# A minibinder against the enamine deaminase RidA

The target was the enamine deaminase RidA from Actinomycetes.

Target sequence: MTQRRTVASGTEYESFVGYSRAVRTGPYIAVAGTTGAGPDAAAQARDALCRIGIALEEAGASLTDVVRTRMYVTDIALWREVGAVHAEFFGDIRPVTTMVEVSALIAPELMVEIEADAYLDR

Starting minibinder: RDFSSFPPPARFLLRQLREAKEAGDEAAIKLALDRLRELVAFYRRQGDPRADAVERMMREILS

The predicted pose of the binder on its target:
């Protein structure tokens, strides 16, 4: 009997758009697309992954439970820079991943957005 | 000198705080502290002893 649990974003956008920071249903956790602060793509990716890690903790999981990441970048030429950050966090965990270029993120200074799925085998 | 004894989000955030402190990067310090405080607040609400461990390390880095 699986219960659905949400992690709130703490922003007014949650009600306006109708989204949660994370949703857990049984062993499966989805973490919403997450951006980070910073002057470059590496800094933004690091902060995004830290924020994903916090959301996973709040859902009763951790980065070690991540099975899939998706990375949306505004310039695919940055793939080595963003990929190096991904390896910093996930080098031992090695989730499946996708990285693609998108025409825009929600604000013009944003260069990367990351989402993650986790599966916690209790 | 490393934070390998901490779980992933705390470990990475503590490293970022120390690196920002060593660089004198006030914006990066503020960001790392904001993220660490969010994590500590969650641990404290759960009665998780990791709240105290993370806070102690934050103080050591800033001292």
């Amino acid at each position: 009997m699986t219960q659905r649990r949400t992690v709130a974003s703490g922003t007014e956008y949650e009600s306006f758009v109708g989204y949660s920071r994370a949703v857990r249903t049984g062993p499966y956790i989805a973490v919403a697309g997450t951006t980070g602060a910073g002057p470059d793509a590496a800094a933004q990716a690091r902060d995004a992954l830290c924020r994903i890690g916090i959301a996973l903790e709040e859902a009763g999981a951790s980065l070690t439970d991540v099975v899939r990441t998706r990375m949306y970048v505004t310039d695919i030429a940055l793939w080595r820079e963003v990929g190096a950050v991904h390896a910093e966090f996930f080098g031992d965990i090695r989730p499946v991943t996708t990285m693609v270029e998108v025409s825009a993120l929600i604000a013009p200074e944003l260069m990367v957005e990351i989402e993650a799925d986790a599966y916690l085998d209790r | 000198r490393d934070f390998s004894s901490f779980p992933p989000p705390a470990r990475f955030l503590l490293r970022q705080l120390r690196e920002a402190k060593e660089a004198g990067d006030e914006a990066a310090i503020k960001l790392a502290l904001d993220r660490l405080r969010e994590l500590v607040a969650f641990y404290r609400r759960q009665g998780d002893p990791r709240a105290d461990a993370v806070e102690r390390m934050m103080r050591e880095i800033l001292s």

Every structure and outcome here was predicted by a computer model, and none has been tested at the bench.

## Helix 2 along the target's acidic residues

Step 1 made two swaps in the binder's helix 2, L31→F and Y43→Q. L31 had rested against the target's A37 and D47, and Y43 had made a hydrogen bond to the target's E57. The variant ranked far worse than the starting design, which remained the parent. It could not be placed on the target with confidence, so there were no new contacts to read. A ring may have been too bulky at position 31, or glutamine too short at 43, but the pair could not be separated.

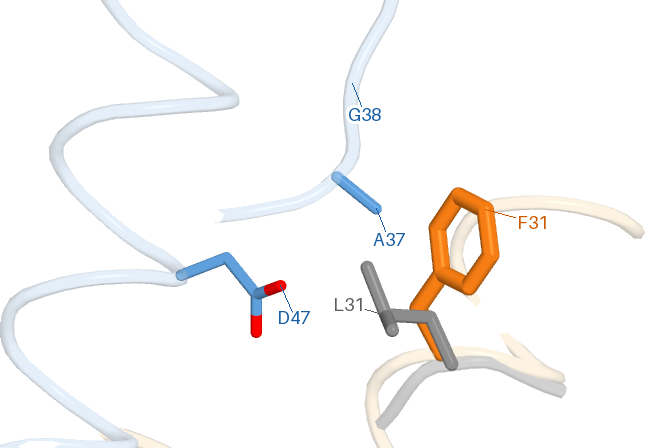
The L31→F swap near the target's A37, G38 and D47, with the old side chain in gray, the new one in orange and target residues in blue. Dashes in these pictures mark polar contacts in a single prediction; the description keeps to bonds found in a majority of the models.

Step 2 was F42→V, replacing a ring that lay across the target's E57 and E58. This design was predicted to bind more tightly and became the parent. Valine touched both glutamates, while the binder's R45 gained a salt bridge to E58 and its Q46 a hydrogen bond to the backbone of E57. The binder's E38 was also no longer close to the like charge of E58, although Y43 lost its hydrogen bond. The smaller side chain probably let this end of the helix settle more comfortably against the target.

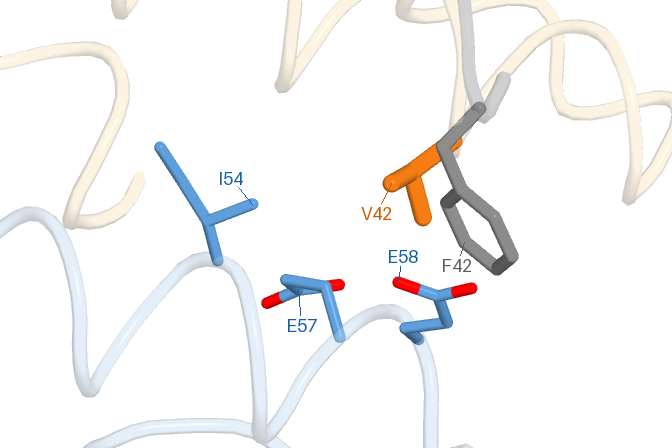
F42→V, with the target's I54, E57 and E58.

Step 3 combined E38→F with V42→D. The binder's E38 sat near the target's I54, and V42 touched E57 and E58. The predicted effect was strongly negative, and both swaps were dropped. Again no reliable arrangement of the complex emerged. An aspartate facing two glutamates would be expected to repel them, though the new ring at position 38 may have contributed too.

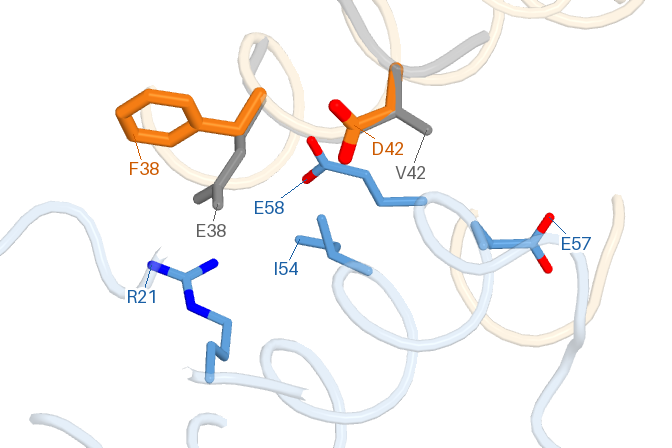
V42→D and E38→F, laid onto the parent's pose, with the target's R21, I54, E57 and E58.

## Both helices around the target's C50 and I54

Step 4 tried Q16→F in helix 1, where the glutamine only grazed the target's R46 and C50. It ranked worse, and the parent stood. Phenylalanine made fuller contact with both residues and reached the target's F89 as well, so the contacts did not explain the loss. A side chain that touched more of the target had not made a better design.

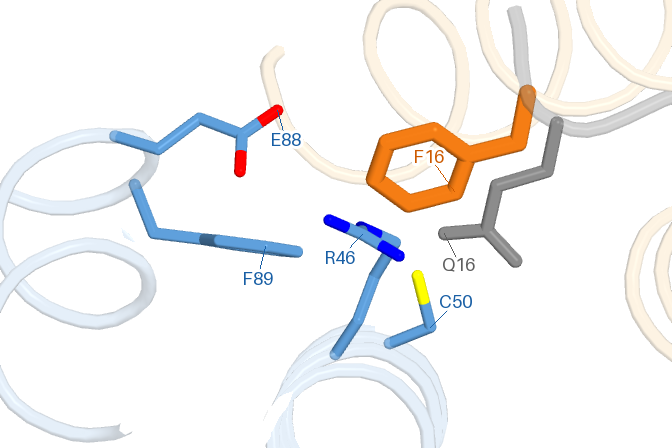
Q16→F, with the target's R46, C50, E88 and F89.

In step 5, L39→Y replaced a helix 2 leucine that nestled against the target's I54 and E57. The variant was predicted to bind much more weakly and was discarded. Tyrosine kept the same partners, but the binder's Y43 lost its contact with E57, and the binder's R50, in helix 3, lost its salt bridge to that glutamate. The site probably suited the size and shape of leucine, and the larger ring disturbed its neighbours.

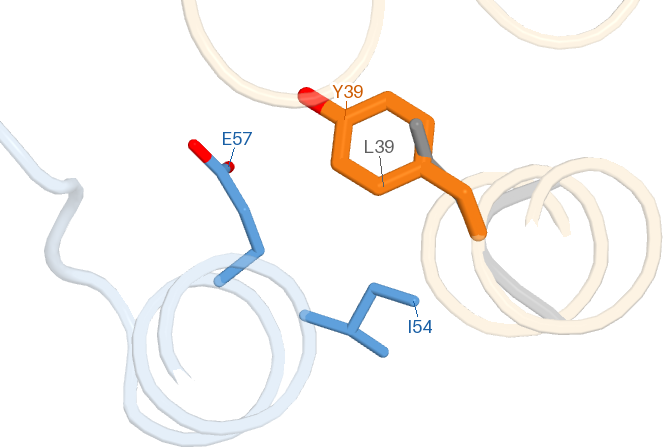
L39→Y, with the target's I54 and E57.

Step 6 was P9→V, near the start of helix 1, where the proline lay against the target's G53. The predicted effect was positive, and this became the new parent. Valine touched the target's C50 and E57 as well as G53. Around it, the binder's F12 picked up the target's L63, L13 picked up I54, and Y43 recovered its hydrogen bond to E57, while R15 gave up a salt bridge to the target's E88. A glycine leaves a hollow on a helix surface, and the branched valine plausibly filled it better than proline had.

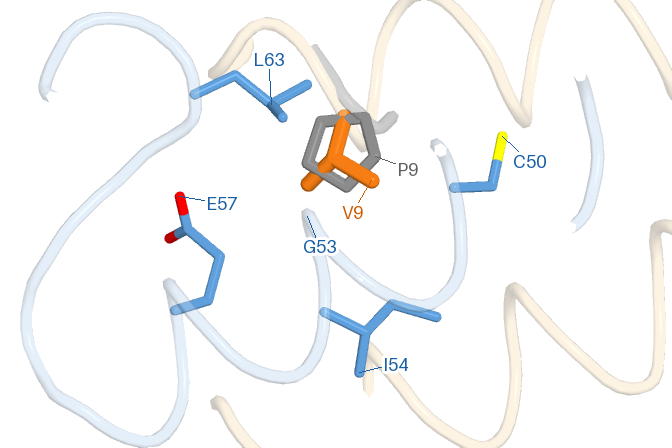
P9→V, with the target's C50, G53, I54, E57 and L63.

Step 7 tested R35→M. This binder arginine formed a salt bridge with the target's D47 and leaned on R51 and I54, despite sharing a positive charge with R51. The design ranked far worse, so arginine stayed. Methionine touched D47, C50, R51 and I54 but could not form the ion pair, and the binder's L31 came away from A37 and D47. New contacts elsewhere, from the binder's P8 to T64 and from E38 to the target's R21, did not compensate. The salt bridge seemed to be worth more than relief from the nearby like charge.

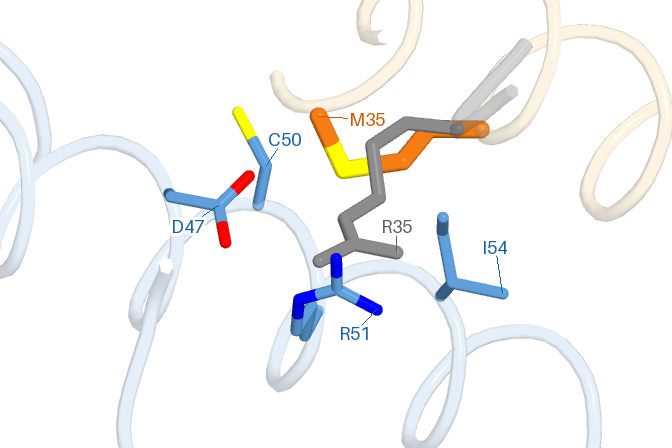
R35→M, with the target's D47, C50, R51 and I54.

## The rim and the exposed surface

Step 8 made the swap Q46→R at the end of helix 2, where the glutamine hydrogen-bonded to the backbone of the target's E57. The ranking was essentially unchanged, and the parent was kept. Arginine bonded to the backbone of E58 instead and came close to the target's positively charged R5. One backbone bond had been traded for another, apparently with no net gain.

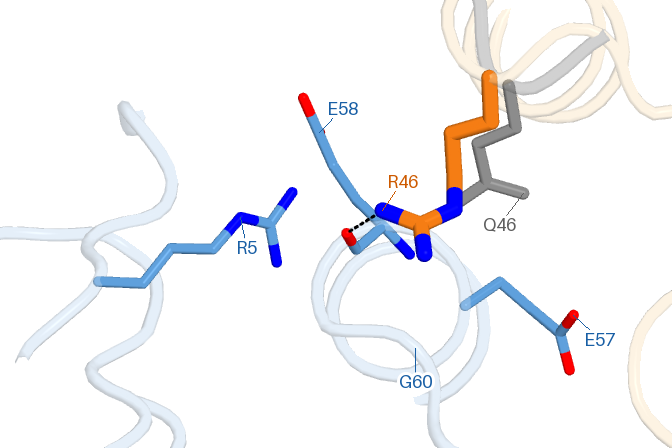
Q46→R, with the target's R5, E57, E58 and G60.

Step 9, E22→A, changed a helix 1 residue that had no lasting contact with the target. The predicted effect was neutral, and the swap was not kept. Alanine made no contact either, as would be expected for a position away from the interface.

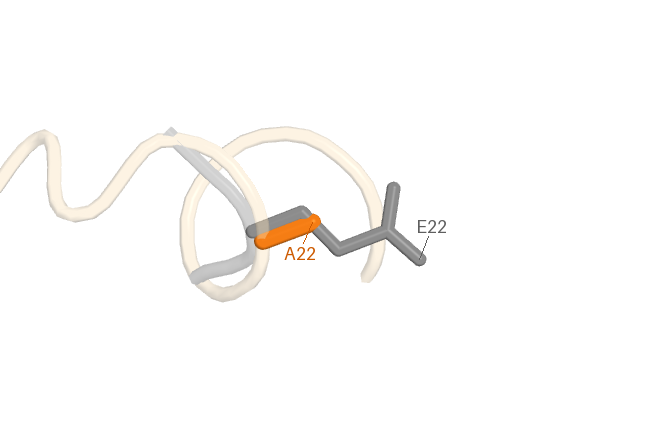
E22→A, with no target residue near enough to be drawn.

Step 10 was R15→M. The binder's R15 had once paired with the target's E88, but had no regular partner in the current parent. The variant was predicted to bind about as tightly, and the parent carried on. Methionine found no partner either, which suggested that the charge here was adding little.

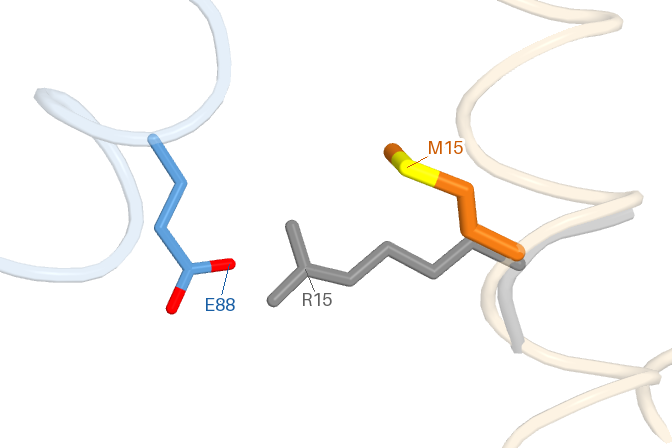
R15→M, with the target's E88.

## Charged and nonpolar contacts along the two helices

Step 11 paired R35→L with R45→Y. The binder's R35 bridged to the target's D47 and lay along R51 and I54, while R45 bridged to E58. Predicted binding was far weaker, and neither swap survived. Leucine still touched R51 and I54, tyrosine made no consistent contact, and the binder's E38 again paired with the target's R21. Both original salt bridges were gone. The methionine result made position 35 the likelier cause, although this variant could not show that by itself.

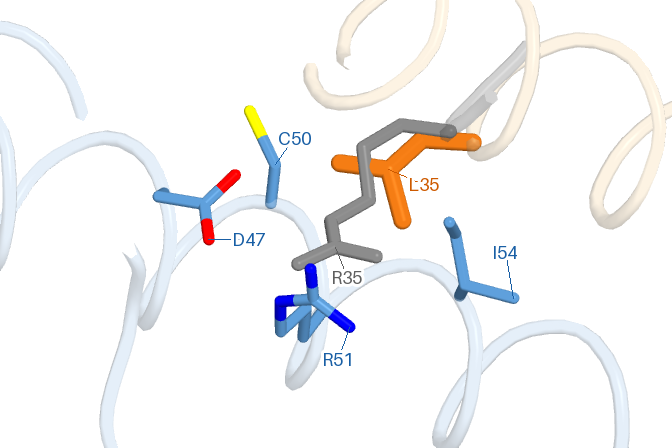
R35→L, with the target's D47, C50, R51 and I54.

Step 12 brought together L13→M and E38→L. The binder's L13 sat against the target's C50 and I54, and E38 just brushed I54. The pair ranked worse and was set aside. Methionine kept both of L13's partners, the new leucine at 38 still hardly reached I54, and the binder's P8 lost touch with the target's L63. Helix 1 may have shifted a little, but the loss could not be assigned to either swap.

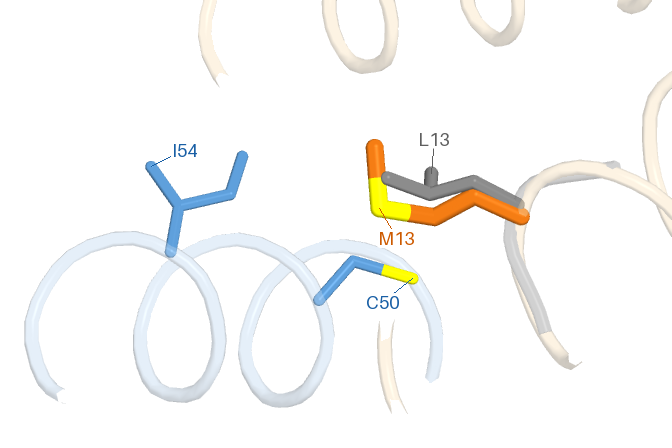
L13→M, with the target's C50 and I54.

Step 13 changed only R45→N, at the binder arginine that paired with the target's E58. It ranked level with the parent, which stayed in place. Asparagine had no stable contact with the target, so the salt bridge had been lost at no evident cost. Ion pairs at the edge of an interface compete with water and often contribute little. This also pointed further toward position 35 as the trouble in step 11.

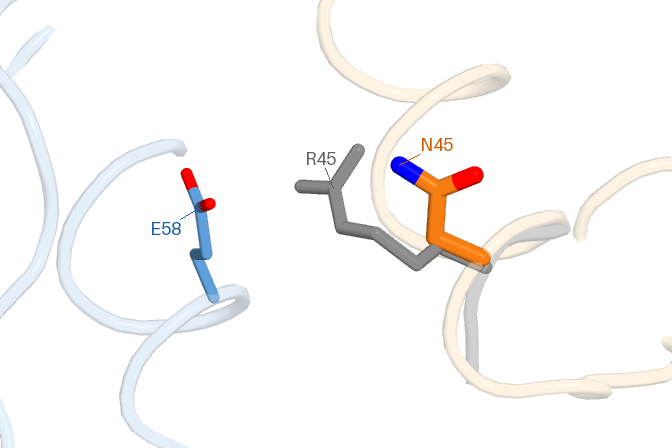
R45→N, with the target's E58.

Step 14 returned to the binder's L31, against the target's A37 and D47, with L31→Y alone. The predicted effect was negative, so leucine was retained. Tyrosine touched D47 and hydrogen-bonded to it, but no longer met A37. In helix 1, P8 gained the target's T64, while F12 lost L63 and L13 lost I54. The ring may have tilted the binder enough to outweigh its new bond, which would also fit the result with phenylalanine in step 1.

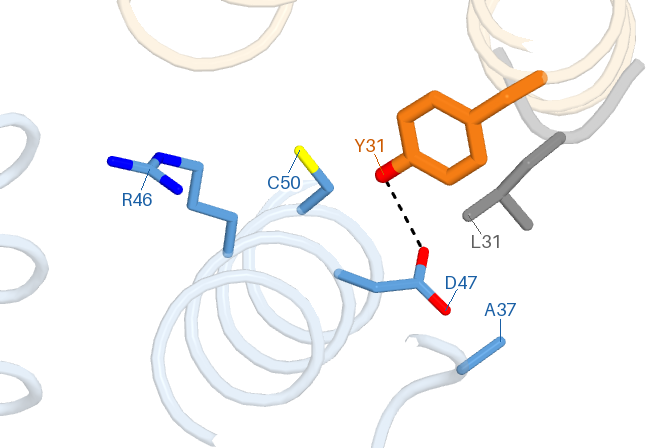
L31→Y, with the target's A37, R46, D47 and C50.

## Around the target's F89, E57 and E58

Step 15 combined F12→H with R50→N. The binder's F12 contacted the target's L63, E88 and F89, while its R50 by now only skimmed E57. This variant ranked better and took over as the parent, carrying both swaps. Histidine stayed against E88 and F89 but not L63, and asparagine made no persistent contact. A smaller, more polar ring might suit the neighbourhood of a glutamate, but the contacts gave no clear explanation, and neither swap could be credited alone.

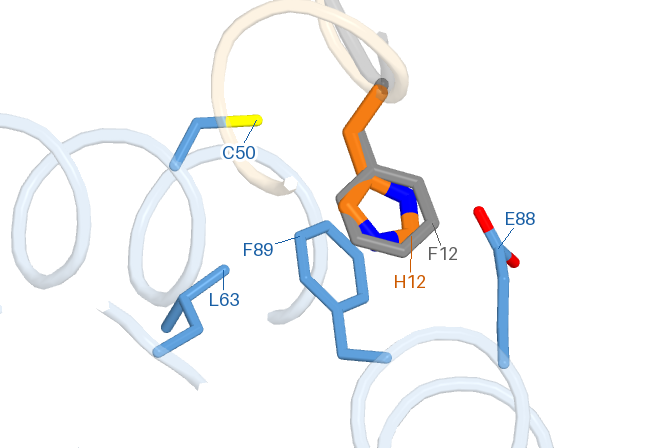
F12→H, with the target's C50, L63, E88 and F89.

Step 16 was R45→Q, again at the binder's salt bridge to the target's E58. Predicted binding hardly moved, and the parent was unchanged. Like asparagine before it, glutamine did not engage the target, supporting the view that this bridge was dispensable.

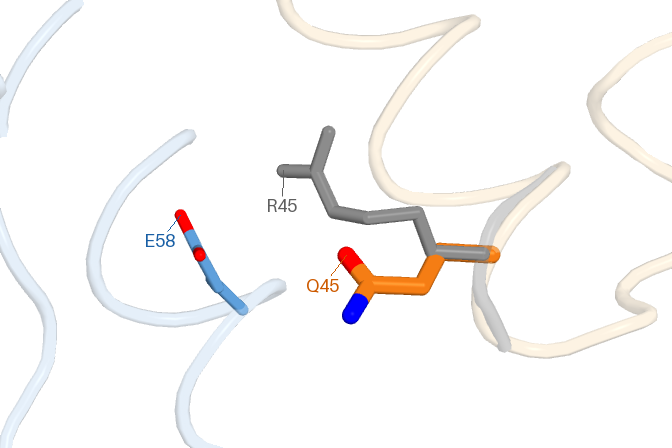
R45→Q, with the target's E58.

Step 17 put L39→K at the binder leucine lying against the target's I54 and E57. The design ranked far worse and was not carried forward. Lysine formed a salt bridge with E57 but lost I54. Other contacts reshuffled: the binder's V9 exchanged the target's C50 for I54 and L63, E38 gained I54, R35 lost it, and P8 lost L63. Together with the tyrosine result, this suggested that the site needed a compact nonpolar side chain, for which an added ion pair was a poor substitute.

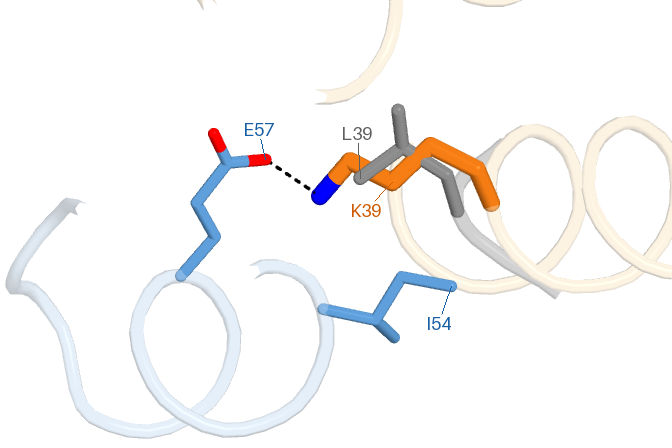
L39→K, with the target's I54 and E57.

## The resulting design and the target's preferences

The best design overall came from step 15 and carried P9→V, F12→H, F42→V and R50→N. It ranked far better than the starting design, and its interface was predicted with confidence.

Final sequence: RDFSSFPPVARHLLRQLREAKEAGDEAAIKLALDRLRELVAVYRRQGDPNADAVERMMREILS

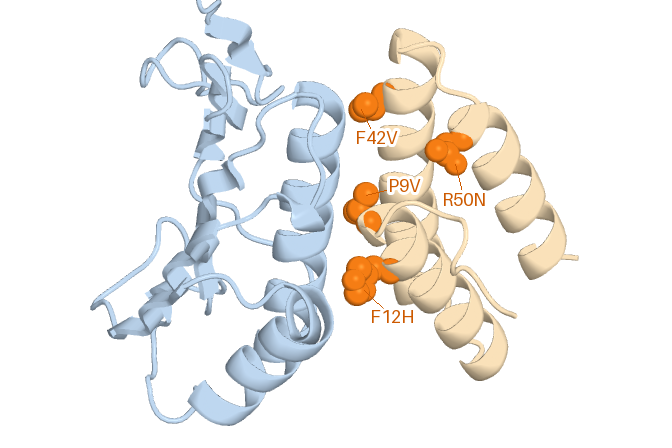
The whole final complex, with the target in pale blue, the binder in pale orange and the side chains that differ from the start as orange spheres.

The predictions favored a binder whose first two helices lay along the target helix running from R46 to E58, with modestly sized nonpolar side chains at the main contacts. That meant valine at binder position 9 over the target's G53, leucine at 39 on I54 and E57, valine at 42 beside E57 and E58, and leucine at 31 against A37 and D47. Among the charged contacts, they most clearly favored arginine at 35, paired with the target's D47. The binder's P8, L13, H12 and Y43 completed the interface at the target's L63, C50, E88 and F89, and E57 respectively, though none was varied alone. Binder positions 15, 22, 45 and 46 tolerated the single swaps tried.

The predictions disfavored aromatic rings at binder positions 16, 31, 39 and 42, lysine at 39, and nonpolar replacements for R35. An acidic residue at 42 also looked unfavorable, though it was only tested in a pair. On this surface, a close fit appeared to matter more than an extra contact, hydrogen bond or salt bridge.